A binder at this site on the acid stress protein IbaG, from Betaproteobacteria, has to match a chemically mixed surface. A helix and the neighbouring strand and loops set hydrophobic side chains among glutamines, lysines and an arginine, so covering the greasy parts risks stripping water from polar groups that then need new partners.

The target sequence is: MTAEQLRSLIAAGLPCEHLDVSGDGRHWYATVVSPAFEGKRPVQRHQMVYATLGQRLHTDEVHALSMKTLTPAEWRAQAESARG

The starting binder, an antibody Fv, is: VH: QVQLVQSGAEVKKPGASVKVSCKASGYIFGLNEMNWMRQAPGQGLEWMGWIDETLRKATYADKFQGRVTFTLDTSISTAYMELSRLRSDDTAVYYCARTAQGTLVGGLPYWGQGTLVTVSS VL: DVVMTQSPLSLPVTLGQPASISCRSSQSLLSPYGFTFLHWYLQKPGQSPQLLIYLVSNRASGVPDRFSGSGSGTDFTLKISRVEAEDVGVYYCMQMLHTPDTFGQGTKLEIK

Structure prediction before any mutation:
Amino acid sequence: MTAEQLRSLIAAGLPCEHLDVSGDGRHWYATVVSPAFEGKRPVQRHQMVYATLGQRLHTDEVHALSMKTLTPAEWRAQAESARG
Amino acid sequence: QVQLVQSGAEVKKPGASVKVSCKASGYIFGLNEMNWMRQAPGQGLEWMGWIDETLRKATYADKFQGRVTFTLDTSISTAYMELSRLRSDDTAVYYCARTAQGTLVGGLPYWGQGTLVTVSS
Amino acid sequence: DVVMTQSPLSLPVTLGQPASISCRSSQSLLSPYGFTFLHWYLQKPGQSPQLLIYLVSNRASGVPDRFSGSGSGTDFTLKISRVEAEDVGVYYCMQMLHTPDTFGQGTKLEIK
């Protein structure tokens, strides 16, 4: 499993305005920005991303996936704070 | 291993405020939900609300709106719950609990040890 | 608010016998993405609650396989195939789909 393969799986199952995936083959990190997260709390958003991975969650290919999950509005607000 | 350690028991008078701390270790702070619950003596669990560790935005149960504040100090991986205008029926054990990140585990797998807050005249 | 109703509220059980706890929600706990946000906790005497079962049927780490969960939509069951002394405590179901998060009233399991 490569970061690009993991990114492609998430992107195929979830509309993303921004999607960044990095990792070392065992521990993965993602920033996932999707309008589909509107009205969802983090635990729901995380499950939405896990749903895109299908059977791979059962095979241990994705051992650990740490995620920041944001709406586009939340992403823009966070970017403005970083500049400030 | 993930660990949540809460501040010690407190005795307060009606009308006072209490601030309970919850220090996290063994995970990346800032990616999850920190939830707060309480349990009055001999009673069931009551959800008070949660704070988004990323956005630092809290959601409170209506019952506590206006009396409770959740905050974070990310430099020391600590969450706080402050409850004001205490009444005798606020006597309870207060718990912090956190969602998992990086695994499929749902619910609240990590709980603090609880903080007894006693409100008496 | 979603009301979570447990039955029974008191459950005396003979050691080695099965036990079953029902939890019903006033609204469906199925999300549009196919997950059902129903969890079970055990609170042993003098301890914090501990996660037993998450998302209806998944055992948490370290939970013995004599514990199982089932159900869908609004009707859920926790089963213990053979009750052991260490299973004594209060069992709570919890939903985390609809704000505010809500718990059942608790089921106190005792050895008779």

All structures and binding effects here are computed, not measured. Numbering runs sequentially along each chain. Binder residues are labelled heavy or light, and unlabelled residues belong to the target.

In the starting model, heavy E33 and light D101 form salt bridges with R41, heavy N35 hydrogen-bonds to it, and heavy W50 lies against R41 and P42. CDR-H3 reaches V43, Y50, L57 and the strand at L65 and S66, while three aromatic residues of CDR-L1 cover the helix from V43 to M48.

## Design 1: heavy G102L

Heavy G102L is flagged as probably neutral for predicted affinity. The glycine, in CDR-H3, makes a backbone-to-backbone hydrogen bond with L65. Leucine gives that up and rests against A64 and S66 instead, so the new packing may roughly repay the lost bond. The starting sequence remains the working design.

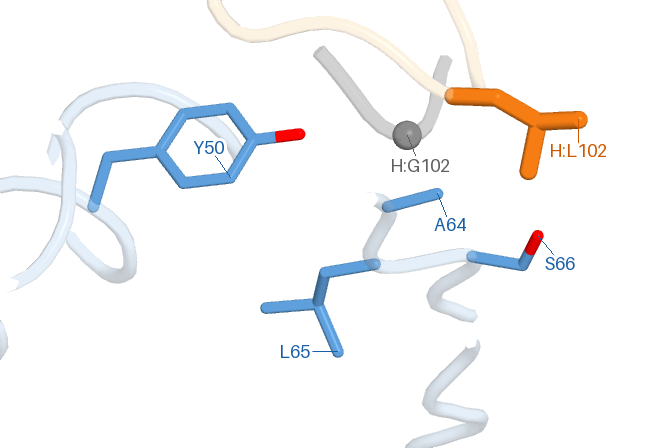
Heavy G102L with Y50, A64, L65 and S66, showing the old side chain in gray, the new one in orange and target residues in blue. Each close-up shows one of several predicted models, with close polar atoms joined by dashes; the text follows the consensus of the predictions, so the two can differ.

## Design 2: light M96W

The light M96W variant is predicted to lower affinity. The methionine in CDR-L3 only grazes R41, V43 and Q44, and with tryptophan there the complex cannot be modelled reliably. A rigid indole may be too bulky for a space that accepts a flexible chain. Methionine stays.

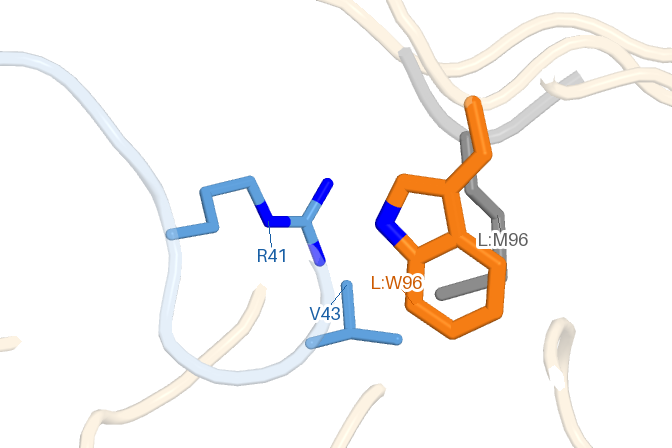
Light M96W beside target R41 and V43.

## Design 3: heavy D52P

With heavy D52P, modelled affinity appears far lower than that of the working design. The aspartate in CDR-H2 hardly reaches P42, and the variant has no dependable binding geometry. So marginal a contact does not explain the loss; proline may instead disturb the loop by restricting its backbone and removing an amide hydrogen. The replacement is dropped.

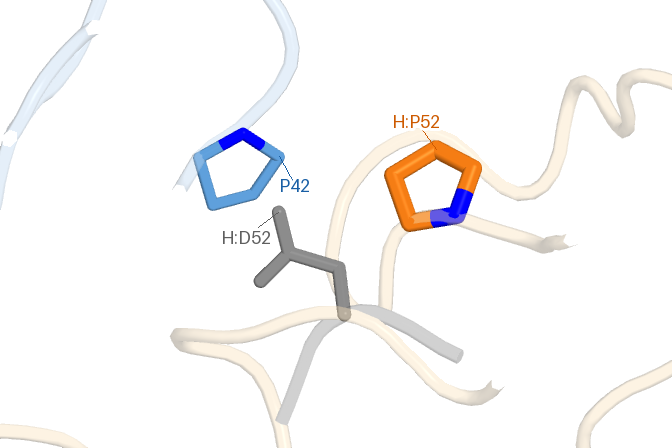
Heavy D52P beside target P42.

## Design 4: light Y33R

Light Y33R makes the binder neither more nor less potent in the prediction. Arginine lies against M48 as the CDR-L1 tyrosine does, presumably using its aliphatic stem. Elsewhere, heavy E33 gains packing with R41 and the heavy L104 backbone bonds to Q47, while light F37 loses touch with V43. These shifts bring no net advantage, and tyrosine is retained.

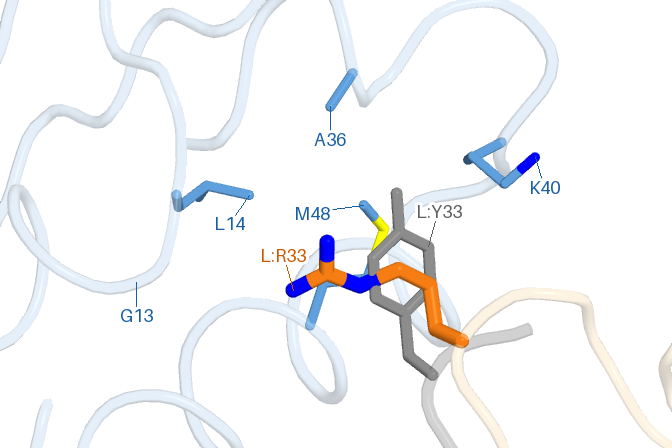
Light Y33R with target residues including A36, K40 and M48.

## Design 5: heavy Q101E

Heavy Q101E leaves computed binding essentially unchanged. The CDR-H3 glutamine sits against S66, whereas glutamate, similar in shape but charged, only brushes it. The heavy L104 backbone picks up a hydrogen bond to Q47, which may compensate, or the serine contact may simply count for little. The working design keeps glutamine.

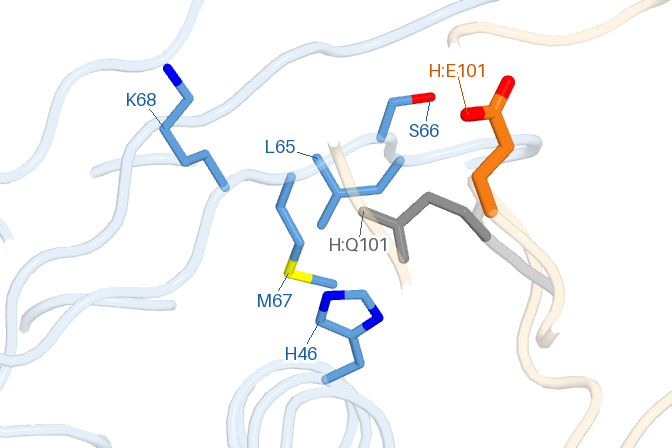
Heavy Q101E with target H46 and the strand from L65 to K68.

## Design 6: light D101L

Light D101L is flagged for a large predicted loss of affinity. This CDR-L3 aspartate supplies one of the salt bridges to R41, and the leucine variant cannot be placed on the target with confidence. Leucine offers neither charge nor a side-chain hydrogen-bond acceptor, so it probably leaves the guanidinium group poorly satisfied. Aspartate stays.

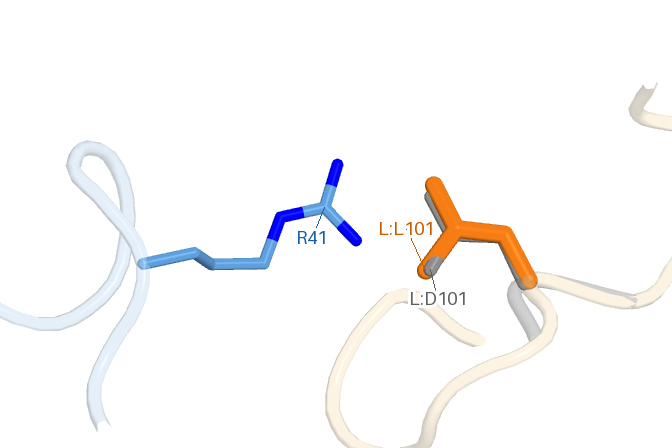
Light D101L, laid onto the earlier design's pose, beside target R41.

## Design 7: heavy L55T

The heavy L55T variant is predicted to preserve affinity. Both leucine and threonine at this CDR-H2 position lean on E74. The full length of leucine is apparently unnecessary for that contact, but the smaller, more polar threonine brings no evident benefit and is not carried forward.

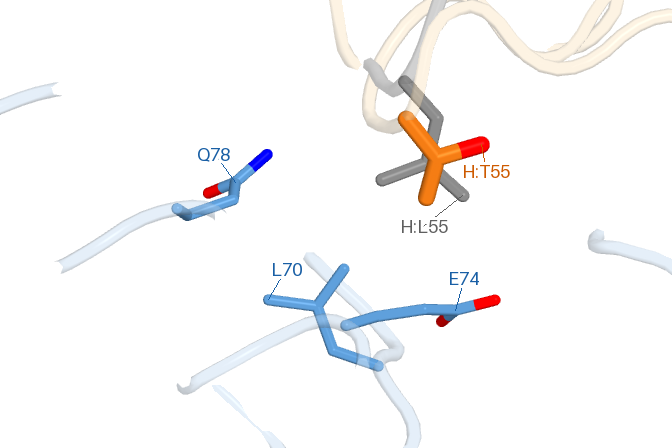
Heavy L55T with target L70, E74 and Q78.

## Design 8: heavy L31M

Modelled affinity for heavy L31M seems about the same as for the working design. Leucine in CDR-H1 rests on K68, while the longer, more flexible methionine settles against S66. This looks like an even trade of modest contacts along one strand, and leucine is kept.

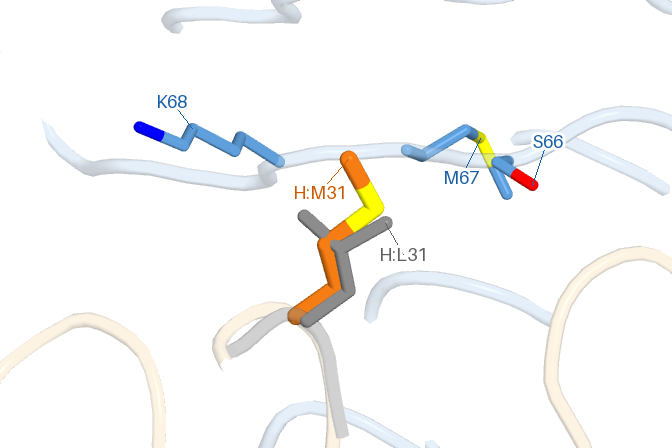
Heavy L31M alongside target S66, M67 and K68.

## Design 9: heavy T103K

Heavy T103K makes the binder more potent in the prediction. This CDR-H3 residue hydrogen-bonds to Y50 through its backbone both before and after the replacement. The only added contact is packing of heavy E33 against R41, which also appears in design 4 without benefit, so the contacts do not explain the gain. Exchanging a beta-branched residue for a flexible, charged one might ease the loop's conformation or improve its solvation. Heavy K103 enters the working design.

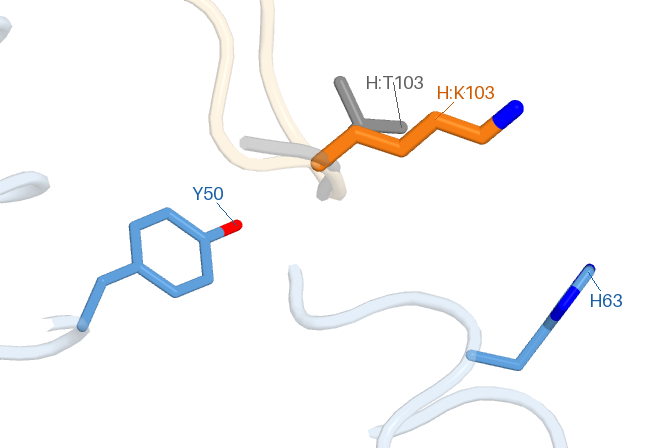
Heavy T103K with target Y50 and H63.

## Design 10: heavy Q101E with heavy K103

On the new background, heavy Q101E again registers as probably neutral for predicted affinity. Glutamine now only skims S66, and glutamate forms a hydrogen bond to it. The cost of partly desolvating a carboxylate may cancel that bond, and the two tests together suggest that this contact carries little weight. Glutamine stays.

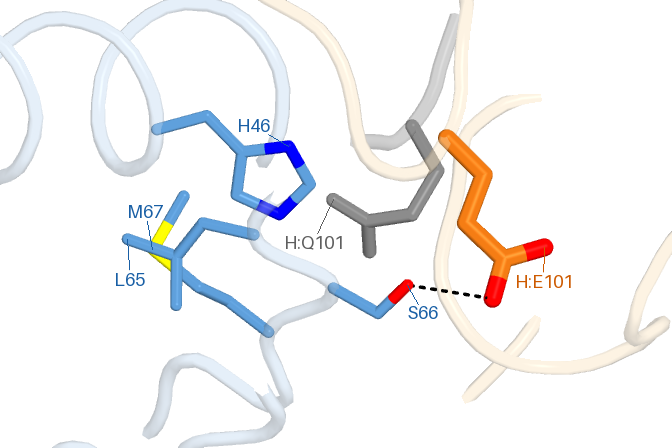
Heavy Q101E with target H46, L65, S66 and M67.

## Design 11: light Y33F

The light Y33F variant is classed as affinity-preserving in the models. Phenylalanine keeps the M48 contact and adds K40, while heavy I28 meets Y29 and heavy L31 meets S66. The tyrosine hydroxyl therefore seems dispensable, though the broader packing earns nothing. The working design is unchanged.

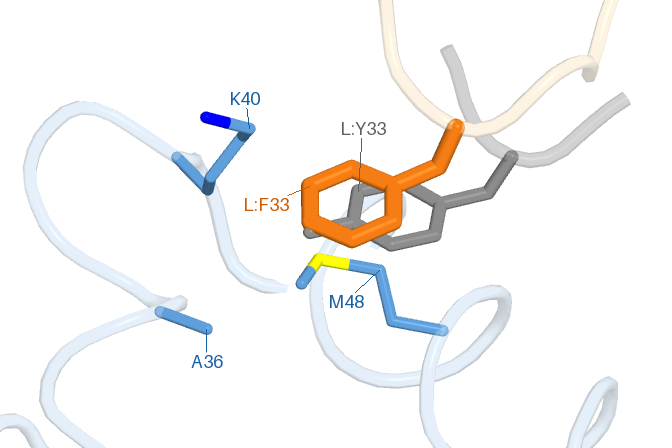
Light Y33F near target A36, K40 and M48.

## Design 12: heavy E33W

With heavy E33W, computed affinity appears to fall far below that of the working design. The CDR-H1 glutamate lies along R41, P42 and V43, forms a salt bridge with R41 and accepts a hydrogen bond from the V43 backbone. The tryptophan variant yields no trustworthy complex. An indole can reproduce neither polar interaction, and its bulk may add to the trouble. Glutamate is retained.

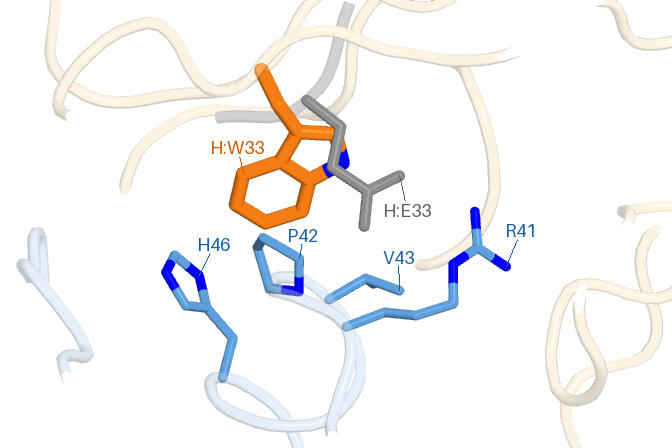
Heavy E33W with target R41, P42, V43 and H46.

## Design 13: heavy D52P with heavy K103

Heavy D52P renders the binder less potent in the prediction, though the drop is less severe than in design 3. This time the complex can be modelled, and proline, like aspartate, is only in glancing contact with P42. The losses lie elsewhere: heavy T54 no longer rests on K68, and heavy E33 loses its packing with R41. That fits an indirect effect through the shape of CDR-H2, and aspartate stays.

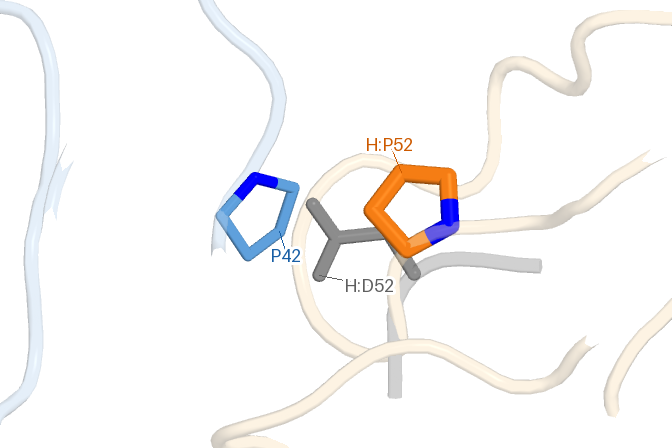
Heavy D52P next to target P42.

## Design 14: light Y33W

Light Y33W leaves predicted binding about where it is. Where tyrosine touches M48, tryptophan spreads over K40, Q44 and M48. With arginine, phenylalanine and tryptophan all matching tyrosine, this position seems content with a range of large side chains that reach the methionine. Tyrosine is kept.

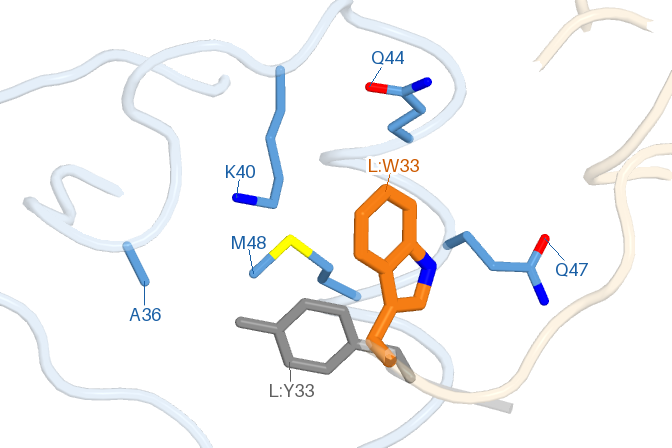
Light Y33W with target K40, Q44, Q47 and M48.

## Design 15: heavy L55V

Heavy L55V is flagged for a predicted gain in affinity. Valine sits against E74 just as leucine does, so the contacts alone give no reason. Threonine has nearly the same shape and is neutral in design 7, which hints that a short, wholly nonpolar side chain suits the spot, although the two tests have different backgrounds. Heavy V55 joins heavy K103 in the working design.

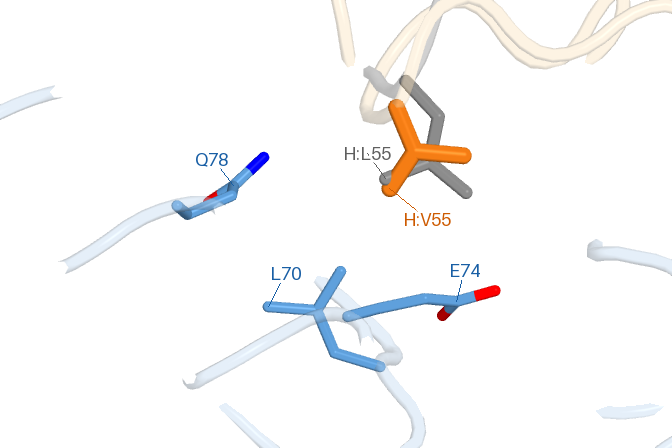
Heavy L55V near target L70, E74 and Q78.

## Design 16: heavy E33I

The heavy E33I variant is predicted to lower affinity sharply. No reliable bound arrangement emerges once isoleucine replaces the glutamate that pairs with R41 and bonds to the V43 backbone. Isoleucine is much smaller than tryptophan yet also fares very badly, pointing to the missing carboxylate as the likely common cause. The replacement is discarded.

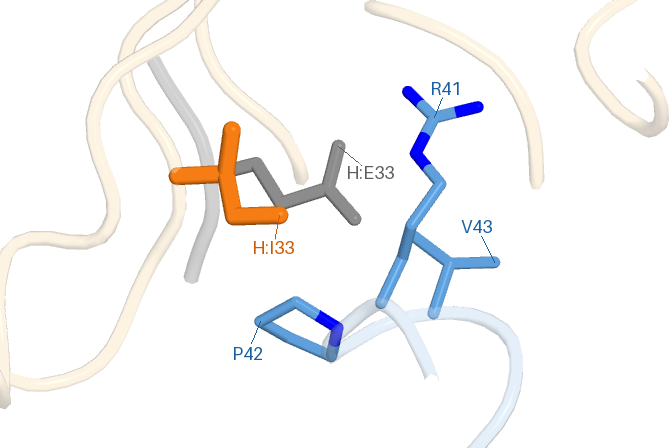
Heavy E33I beside target R41, P42 and V43.

## Design 17: light F37N

Modelled affinity for light F37N comes out higher than for the working design. The CDR-L1 phenylalanine lies against Q44 and Q47, whereas asparagine hydrogen-bonds to Q47. A small amide plausibly suits these glutamines better than a ring that covers them without offering a hydrogen-bond partner. Heavy E33 loses its packing with R41 but keeps the salt bridge. The replacement is carried forward.

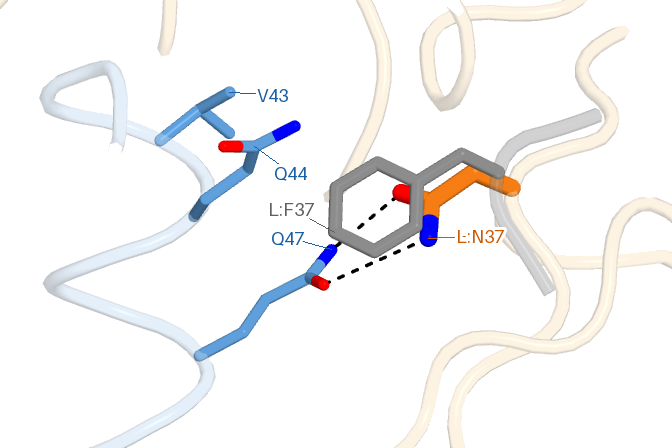
Light F37N with target V43, Q44 and Q47.

## The resulting design

The best design overall combines heavy T103K, heavy L55V and light F37N. Its predicted binding is far better than that of the start, and its interface is modelled with confidence.

Its sequence is: VH: QVQLVQSGAEVKKPGASVKVSCKASGYIFGLNEMNWMRQAPGQGLEWMGWIDETVRKATYADKFQGRVTFTLDTSISTAYMELSRLRSDDTAVYYCARTAQGKLVGGLPYWGQGTLVTVSS VL: DVVMTQSPLSLPVTLGQPASISCRSSQSLLSPYGFTNLHWYLQKPGQSPQLLIYLVSNRASGVPDRFSGSGSGTDFTLKISRVEAEDVGVYYCMQMLHTPDTFGQGTKLEIK

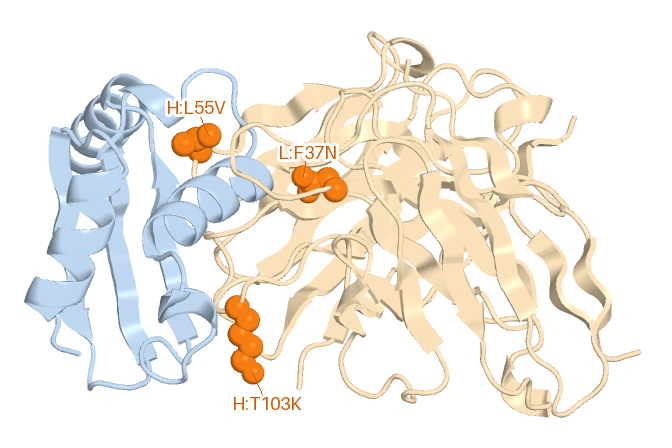
The whole final complex, with the target pale blue, the binder pale orange and the side chains that differ from the start as orange spheres.

## What this target wants

Above all, the predictions favor carboxylates at heavy 33 and light 101 to pair with R41. Heavy N35 and heavy W50 complete that site, while CDR-H3 bonds through its backbone to L65 and Y50 and lays heavy L104 against Y50 and L57. The side chains of heavy N35, heavy W50 and heavy L104 are never varied, so their roles rest on the modelled structure alone.

Around this core, the models prefer a small amide at light 37 facing Q47, a compact nonpolar residue at heavy 55, and lysine over threonine at heavy 103. Light 33 accepts several large side chains, and heavy 31, 101 and 102 tolerate the replacements tried, with new contacts there bringing no predicted gain. The things to avoid, by these predictions, are hydrophobic replacements for either acid facing R41, proline at heavy 52 and tryptophan at light 96.